We began with an antibody Fv directed at a MYM-type domain-containing protein from Haloferacaceae. All structures and outcomes here were model predictions, and experiments might show something different.

Target: MPLSEYTGQSPLGNEDATVVRVVPHRLWQPGQTRTEACTNCGEELVLSEEHLLVVLEERGTRTRRYFSEESCIRAWLGEEKQD

Starting design: VH: EVQLVESGGGLVKPGGSLRLSCAASGFISDDYQLSWVRQTPEKRLEWVATIFLANGATYFPDSVQGRFTISRDNAKNSLYLQMNSLRAEDTAVYYCARRHIEGVDERDDSWGQGTTVTVSS VL: DIVMTQTPLSLSVTPGQPASISCKSSQSLDAYFQPLGFNWYLQKPGQSPQLLIYLLSELASGVPDRFSGSGSGTDFTLKISRVEAEDVGVYYCLQALGPRWTFGGGTKVEIK

Predicted starting complex, target first:
């Protein structure tokens, strides 16, 4: 399923926010390992390893959300209750 | 959008030095890298320096390694390129650029208008 | 270092006709940490380079949809479906997957 199909959708319970882009992602950054929690399930993600990044726009401001897998994005958007 | 404005270009003799400045219109967070790119008279674009804001790590191509240094002043939202032992080959328009380390949003990719450096006798 | 080889060096295009610009990398870009840190820039006469396409295929804001980018591995392409007078300038590809950036040599596009 193309990741571009998520563009324009809003997270469950936040109609003012809009998905701008979903990309498979690996972050390179010198001298440190960065981690983030998956926005849906809370799994710790090491950003130098492959994960999914969502760019979200709310009132002209863009923020980033990190996800372990695509099913977590769908659950966060309210498309599925389970994967 | 953060705007970048370069200054400090000019005419200098071979072996001389110049310091270029890049003033940012607003705060640039530690999630960015800042770079200098030059455009030669032949219209080639050449990367010449990068600094990562989170830890200050710097990178240079072999052509300028040991002659150029890059630094920033957070209080002034400014980036500097110190150029020493200048050569005729360093003649170019120098651009300052920023890029988010993730690189997923075009609004984070900014270039200045450039400042001209001429190295000649 | 990754070398970006851009072809052709110049194009002379009849208005309304398509144009295609190729950029080839000396090694596959698929293995780098920042996915698709591959951009195209247009430098119009007298201006600084402006971003046209980022992340390989995403149009920058305000760029008309007659522009498209594609590619993978070592082979990358910018296409203009119908060239217009405002498209004149020099096009550059860029790989910026890490701290060390590499540009293609440029392609000059003119209207004939």
């Amino acid at each position: 399923m193309p990741l571009s199909e998520y563009t324009g959708q809003s997270p469950l319970g936040n109609e003012d926010a809009t998905v701008v882009r979903v990309v498979p992602h690996r972050l390179w950054q010198p001298g440190q390992t960065r981690t983030e929690a998956c926005t849906n399930c809370g799994e710790e993600l090491v950003l130098s390893e492959e994960h999914l990044l969502v760019v979200l726009e709310e009132r002209g401001t863009r923020t980033r959300r990190y996800f372990s897998e695509e099913s977590c994005i769908r659950a966060w958007l309210g498309e599925e209750k389970q994967d | 959008e953060v705007q970048l404005v370069e200054s400090g270009g000019g005419l200098v003799k071979p072996g001389g030095s110049l310091r270029l400045s890049c003033a940012a219109s607003g705060f640039i967070s530690d999630d960015y890298q800042l770079s200098w790119v030059r455009q030669t008279p032949e219209k080639r674009l050449e990367w010449v320096a990068t600094i990562f804001l989170a830890n200050g790590a710097t990178y240079f191509p072999d052509s300028v390694q040991g002659r150029f240094t890059i630094s920033r002043d957070n209080a002034k939202n400014s980036l500097y390129l110190q150029m020493n032992s200048l050569r005729a080959e360093d003649t170019a328009v120098y651009y300052c650029a920023r890029r988010h380390i993730e690189g997923v949003d075009e609004r984070d990719d900014s270039w200045g208008q450039g400042t001209t450096v001429t190295v000649s006798s | 270092d990754i070398v970006m080889t851009q072809t052709p060096l110049s194009l002379s295009v009849t208005p309304g006709q398509p144009a295609s610009i190729s950029c080839k990398s000396s090694q596959s870009l698929d293995a780098y940490f920042q996915p698709l840190g591959f951009n195209w820039y247009l430098q119009k006469p007298g201006q600084s380079p402006q971003l046209l396409i980022y992340l390989l295929s995403e149009l920058a804001s305000g760029v008309p949809d007659r522009f498209s980018g594609s590619g993978s591995g070592t082979d990358f392409t910018l296409k203009i479906s119908r060239v217009e007078a405002e498209d004149v300038g020099v096009y550059y590809c860029l790989q910026a997957l890490g701290p060390r950036w590499t540009f293609g040599g440029g392609t000059k596009v003119e209207i004939k």

Residues marked HC (heavy chain) or LC (light chain) belong to the binder, all others to the target, and numbering runs sequentially along each chain.

The acidic HC CDR3 loop lay against the target's strands, meeting Arg21, Arg62 and Arg64. HC CDR2 covered the loop bearing Trp28 and Pro30, while the LC reached Arg21, Arg26 and Trp28.

## Step 1: HC 52 and LC 99

We changed HC phenylalanine 52 to tyrosine and LC proline 99 to arginine. Both had rested on Trp28, and the phenylalanine also on Pro30. The change was predicted to hurt binding badly. No reliable pose emerged, perhaps because this nonpolar patch poorly accommodated a hydroxyl or a charge.

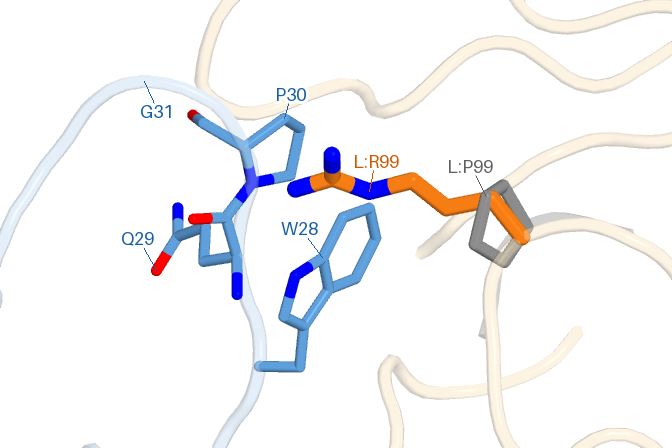
LC proline 99 to arginine, overlaid on the parent pose near Trp28 and Pro30, with the old side chain gray, the new orange and the target blue. In every panel, a dashed line is a polar contact in that particular model; the description keeps to bonds found in a majority of the models.

## Step 2: HC 102 and LC 99

Next came HC glutamate 102 to glutamine and LC proline 99 to valine. The glutamate had contacted His25 and Leu53, hydrogen-bonded to Tyr66 and formed a salt bridge with Arg64; the proline had touched Trp28. Predicted binding deteriorated. Glutamine reduced the bridge to a hydrogen bond, and valine reached Pro30 as well, while HC CDR2 lost several contacts. Either substitution could have been responsible.

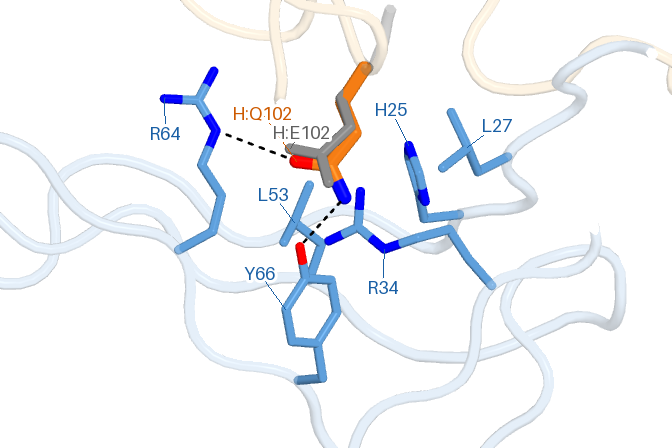
HC glutamate 102 to glutamine, near His25, Arg64 and Tyr66.

## Step 3: HC 106 and LC 33

We changed HC glutamate 106 to glutamine and LC phenylalanine 33 to leucine. The first had paired with Arg62, and the second had lain against Arg26. In the model, this strongly disfavored binding. The placement became uncertain, possibly because the arginines had lost a countercharge and an aromatic face.

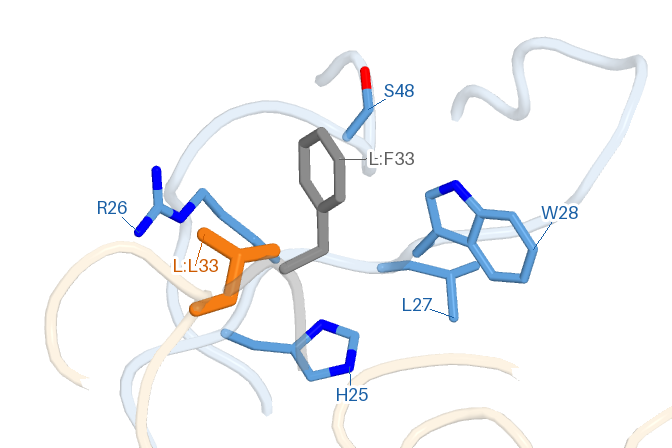
LC phenylalanine 33 to leucine, overlaid on the parent pose near Arg26.

## Step 4: HC 108 and LC 55

Here we tried HC aspartate 108 to asparagine and LC leucine 55 to isoleucine. The aspartate had bridged to Arg64, while the leucine had grazed Arg21 and Val23. The change was predicted to hurt binding. Isoleucine settled against Arg21, but asparagine hardly reached Arg64, suggesting that the lost charge outweighed the added packing.

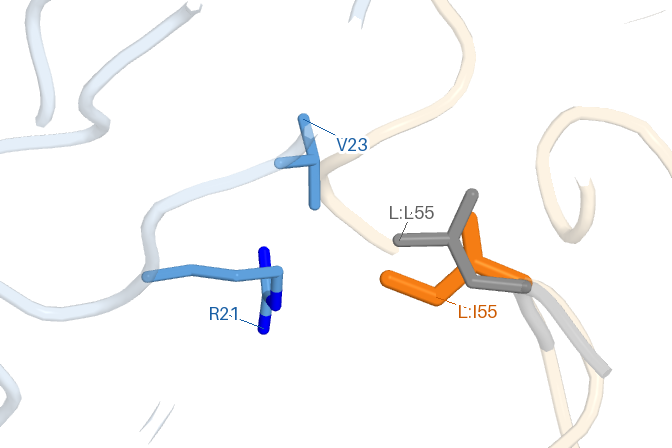
LC leucine 55 to isoleucine, beside Arg21 and Val23.

## Step 5: LC 33 and 54

We changed LC phenylalanine 33 to valine and LC tyrosine 54 to glutamine. Their rings had lain against Arg26 and Arg21 respectively, the tyrosine adding a hydrogen bond. Modelled binding deteriorated sharply. The complex had no dependable arrangement, perhaps because flat rings suited these arginines better.

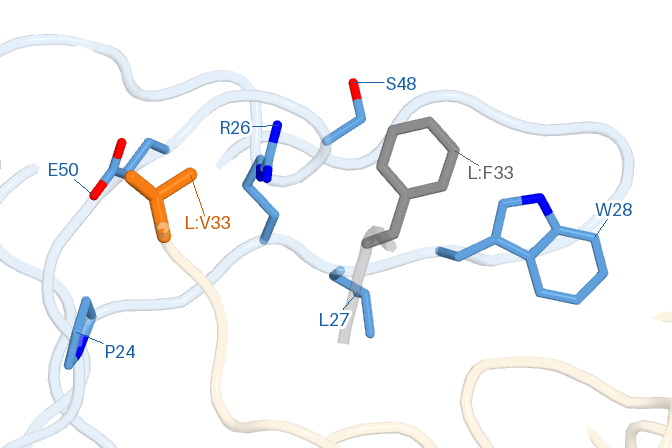
LC phenylalanine 33 to valine, overlaid on the parent pose near Arg26 and Glu50.

## Step 6: HC 31 and 106

Then came HC aspartate 31 to asparagine and HC glutamate 106 to leucine, at positions that had formed salt bridges with Arg34 and Arg62 respectively. This was predicted to disfavor binding heavily. No clear pose resulted, and removing two negative charges from opposite a basic surface was a plausible cause.

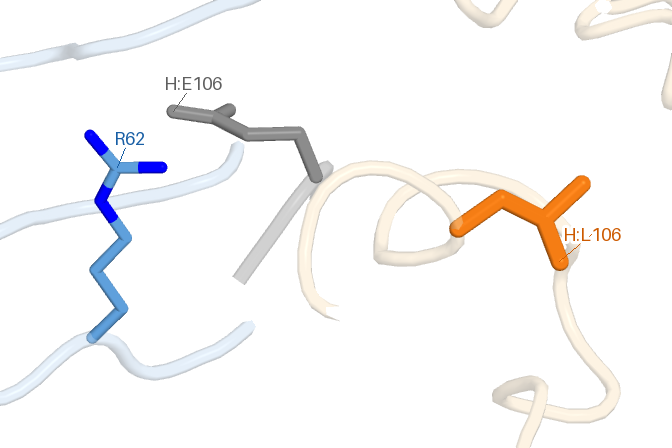
HC glutamate 106 to leucine, overlaid on the parent pose beside Arg62.

## Step 7: HC 102 and LC 34

We changed HC glutamate 102 to aspartate and LC glutamine 34 to glutamate. The former had contacted His25, Leu53, Arg64 and Tyr66; the latter had skimmed Arg26 through Trp28. The change was predicted to help binding, and both substitutions entered the parent sequence.

The shorter aspartate gave up Leu53 and Tyr66 but kept His25 and the Arg64 bridge, so charge seemed to matter more than reach. LC Glu34 made only light contacts, though its charge may have suited nearby Arg26.

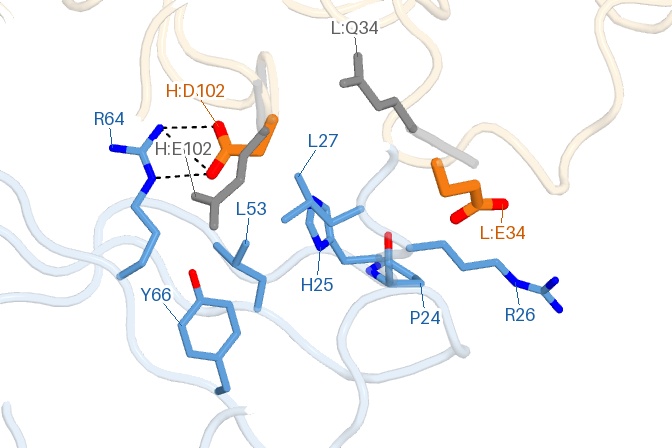
HC glutamate 102 to aspartate and LC glutamine 34 to glutamate, near His25, Arg26 and Arg64.

## Step 8: HC 107 and 108

We tried HC arginine 107 to glutamine and HC aspartate 108 to methionine. The arginine had paired with Glu57, hydrogen-bonded to the Gly60 backbone and lain against Arg62 despite their like charges. The aspartate had bridged to Arg64. Computed binding deteriorated greatly. Glutamine kept only Arg62, and methionine found no lasting partner. HC Asp105 picked up Arg64, apparently too little to replace two salt bridges.

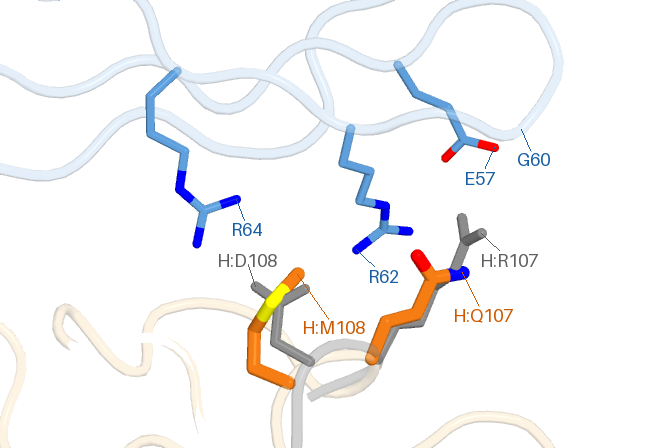
HC arginine 107 to glutamine and HC aspartate 108 to methionine, near Glu57, Arg62 and Arg64.

## Step 9: HC 105 and 106

We changed HC aspartate 105 to glutamate and HC glutamate 106 to aspartate. HC Asp105 had bridged to Arg62, while HC Glu106 had no stable contact in this parent. The swap strongly disfavored predicted binding. The pose was unresolved even with the charge preserved, suggesting that each carboxylate's exact position mattered.

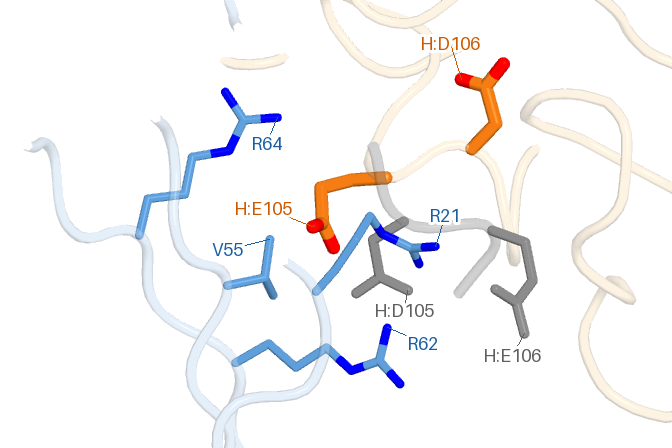
HC aspartate 105 to glutamate and HC glutamate 106 to aspartate, near Arg21, Arg62 and Arg64.

## Step 10: HC 55 and 105

Next were HC asparagine 55 to methionine and HC aspartate 105 to tyrosine. The asparagine had hydrogen-bonded to the Pro30 backbone, and the aspartate had paired with Arg62. The change was expected to hurt binding severely. The model found no convincing placement, perhaps because bulkier side chains had replaced two short polar anchors.

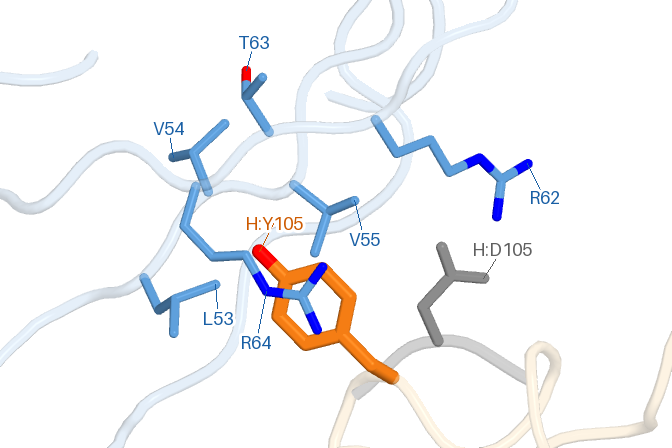
HC aspartate 105 to tyrosine, overlaid on the parent pose near Arg62 and Arg64.

## Step 11: HC 102 and 106

We changed HC aspartate 102 to arginine and HC glutamate 106 to methionine. The aspartate had touched His25 and bridged to Arg64; the glutamate had lacked a regular partner. Predicted binding deteriorated steeply. No trustworthy pose remained, consistent with repulsion from Arg64 and a less acidic loop.

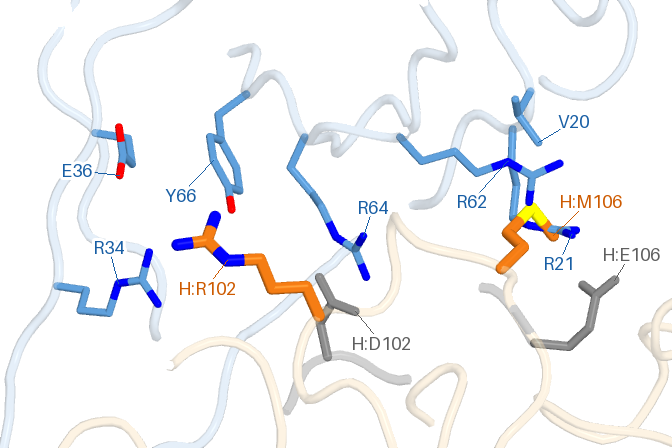
HC aspartate 102 to arginine and HC glutamate 106 to methionine, overlaid on the parent pose near Arg21, Arg62 and Arg64.

## Step 12: HC 52 and 107

Here we tried HC phenylalanine 52 to isoleucine and HC arginine 107 to tryptophan. The phenylalanine had covered Trp28 and Pro30, and the arginine had engaged Glu57, Gly60 and Arg62. This disfavored binding in the model. Isoleucine lost contact, and HC Asn55 lost its hydrogen bond. Tryptophan spread over Glu57 and Gly60 through Arg62, but packing probably could not replace the polar bonds.

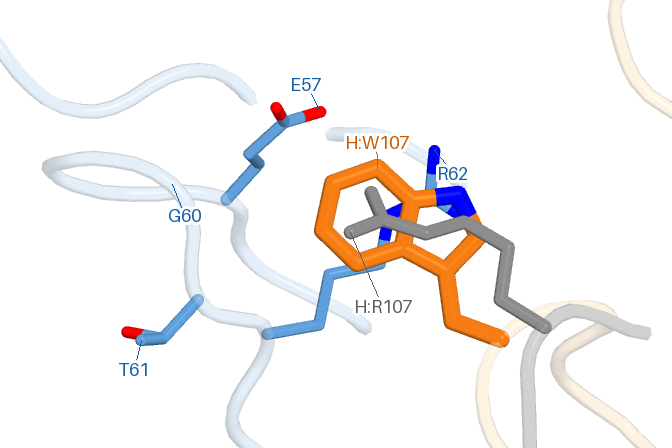
HC arginine 107 to tryptophan, near Glu57, Gly60 and Arg62.

## Step 13: HC 34 and 101

We changed HC leucine 34 to methionine and HC isoleucine 101 to proline. The leucine had made no persistent target contact, and the isoleucine had rested on Leu27. The change was predicted to help binding, and both were carried forward.

Methionine stayed off the target, proline kept Leu27, and HC Asp102 gained a hydrogen bond to His25. Proline may have stiffened the loop usefully, though the two substitutions were never separated.

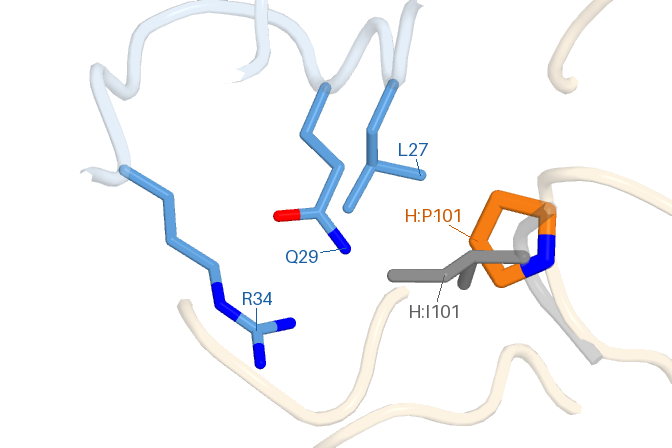
HC isoleucine 101 to proline, near Leu27 and Gln29.

## Step 14: HC 52 and 104

Then came HC phenylalanine 52 to tryptophan and HC valine 104 to isoleucine. In this parent, the phenylalanine had touched Gln29 and Pro30, while the valine had contacted Leu53 and hydrogen-bonded through its backbone to Arg21. Modelled binding deteriorated. Tryptophan kept both partners; isoleucine touched Arg21, Val23 and Leu53 but lost the hydrogen bond. HC Tyr59, LC Tyr54 and LC Pro99 also lost contacts, suggesting that extra bulk disturbed the fit.

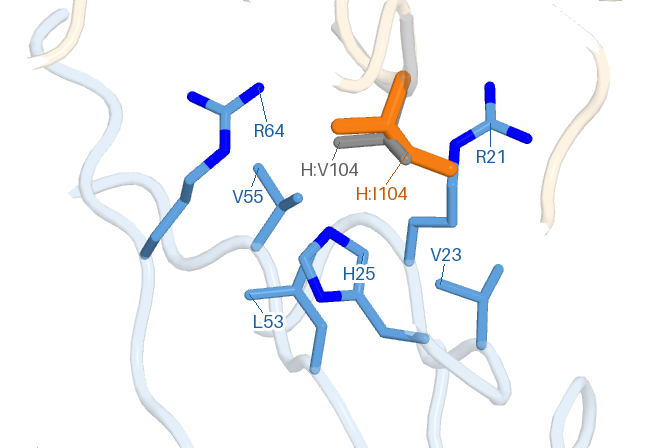
HC valine 104 to isoleucine, near Arg21, Val23 and Leu53.

## Step 15: LC 32 and 54

We changed LC tyrosine 32 to proline and LC tyrosine 54 to histidine. The first had lacked a stable contact; the second, a framework residue, had lain against Arg21 and hydrogen-bonded to it. The pair favored predicted binding and joined the parent sequence.

Proline stayed clear of the target and histidine only brushed Arg21, so their own contacts did not explain the gain. It may have been indirect, since HC Glu106 now bridged to both Arg21 and Arg62, and LC Pro35 met His25.

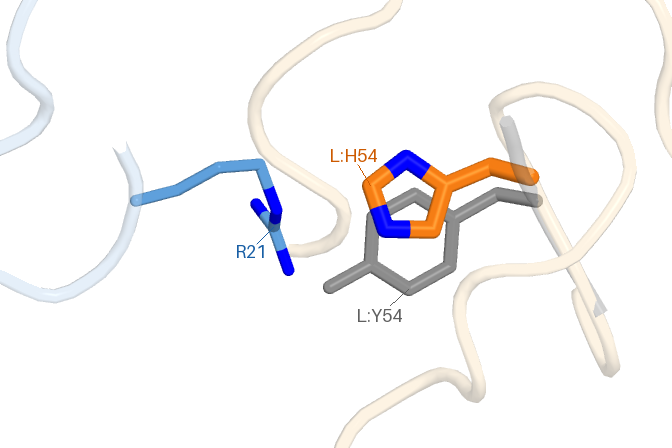
LC tyrosine 54 to histidine, beside Arg21.

## Step 16: HC 57 and LC 98

We tried HC alanine 57 to glycine and LC glycine 98 to aspartate. The alanine had rested on Pro30, and the glycine had grazed Trp28. The change was predicted to hurt binding. Neither replacement held a contact, and LC Pro99 lost Trp28, so looser packing around this loop was the likely cost.

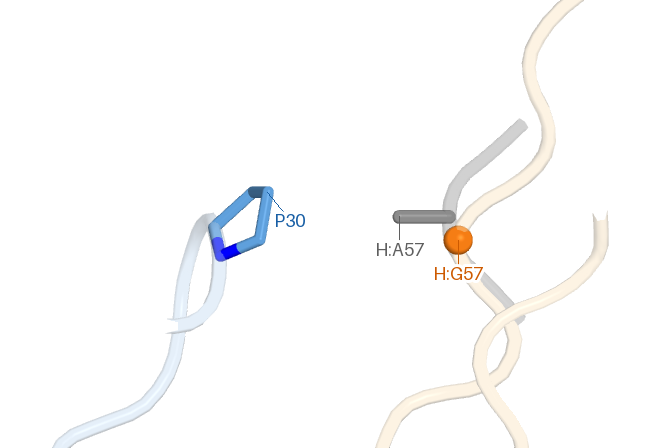
HC alanine 57 to glycine, beside Pro30.

## Step 17: HC 106 and LC 55

We changed HC glutamate 106 to isoleucine and LC leucine 55 to tryptophan. The glutamate had bridged to Arg21 and Arg62, while the leucine had scarcely reached Arg21. Computed binding deteriorated greatly. Isoleucine made no lasting contact, tryptophan remained peripheral, and LC Pro35 lost His25. Losing both bridges was probably the main cost.

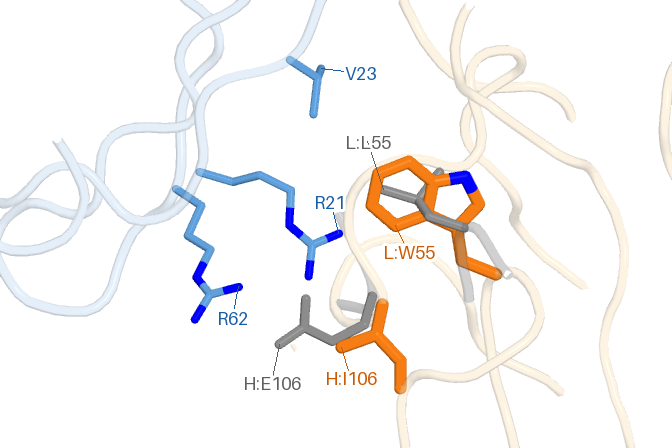
HC glutamate 106 to isoleucine and LC leucine 55 to tryptophan, near Arg21, Val23 and Arg62.

## What the target wanted

The best design came from step 15. It carried HC Met34, Pro101 and Asp102 with LC Pro32, Glu34 and His54, and was predicted to bind far better than the start, with a confidently modelled interface.

Final design: VH: EVQLVESGGGLVKPGGSLRLSCAASGFISDDYQMSWVRQTPEKRLEWVATIFLANGATYFPDSVQGRFTISRDNAKNSLYLQMNSLRAEDTAVYYCARRHPDGVDERDDSWGQGTTVTVSS VL: DIVMTQTPLSLSVTPGQPASISCKSSQSLDAPFEPLGFNWYLQKPGQSPQLLIHLLSELASGVPDRFSGSGSGTDFTLKISRVEAEDVGVYYCLQALGPRWTFGGGTKVEIK

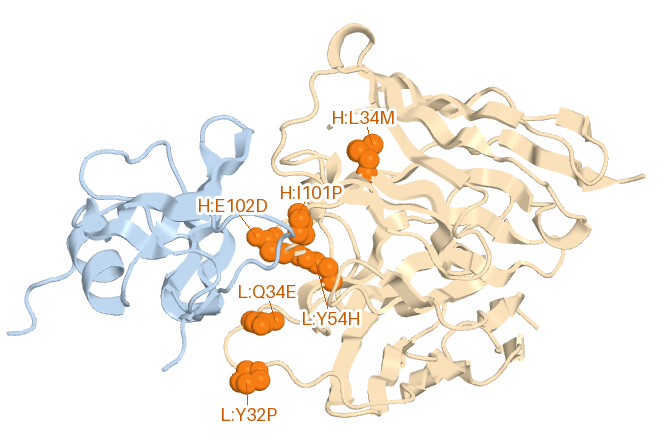
The final complex, with the target pale blue, the binder pale orange and side chains differing from the start as orange spheres.

The predictions favored acids facing the target's arginines: HC Asp102 and Asp108 at Arg64, HC Asp105 at Arg62, and HC Glu106 between Arg21 and Arg62. HC Asp31 met Arg34, LC Glu58 met Arg21, and LC Glu34 ultimately bridged to Arg26. HC Arg107 supplied the positive charge for Glu57.

They also favored a close fit around Trp28 and Pro30, from HC Phe52, HC Ala57 and LC Pro99, with HC Asn55 bonding to the backbone. Valine at HC 104 and phenylalanine at LC 33 fared better than the alternatives tried.

Substitutions always came in pairs, so individual credit remained uncertain. Still, the predictions argued against neutralizing or reversing the HC CDR3 charges, swapping the acids at HC 105 and 106, or adding bulk where the fit was already close.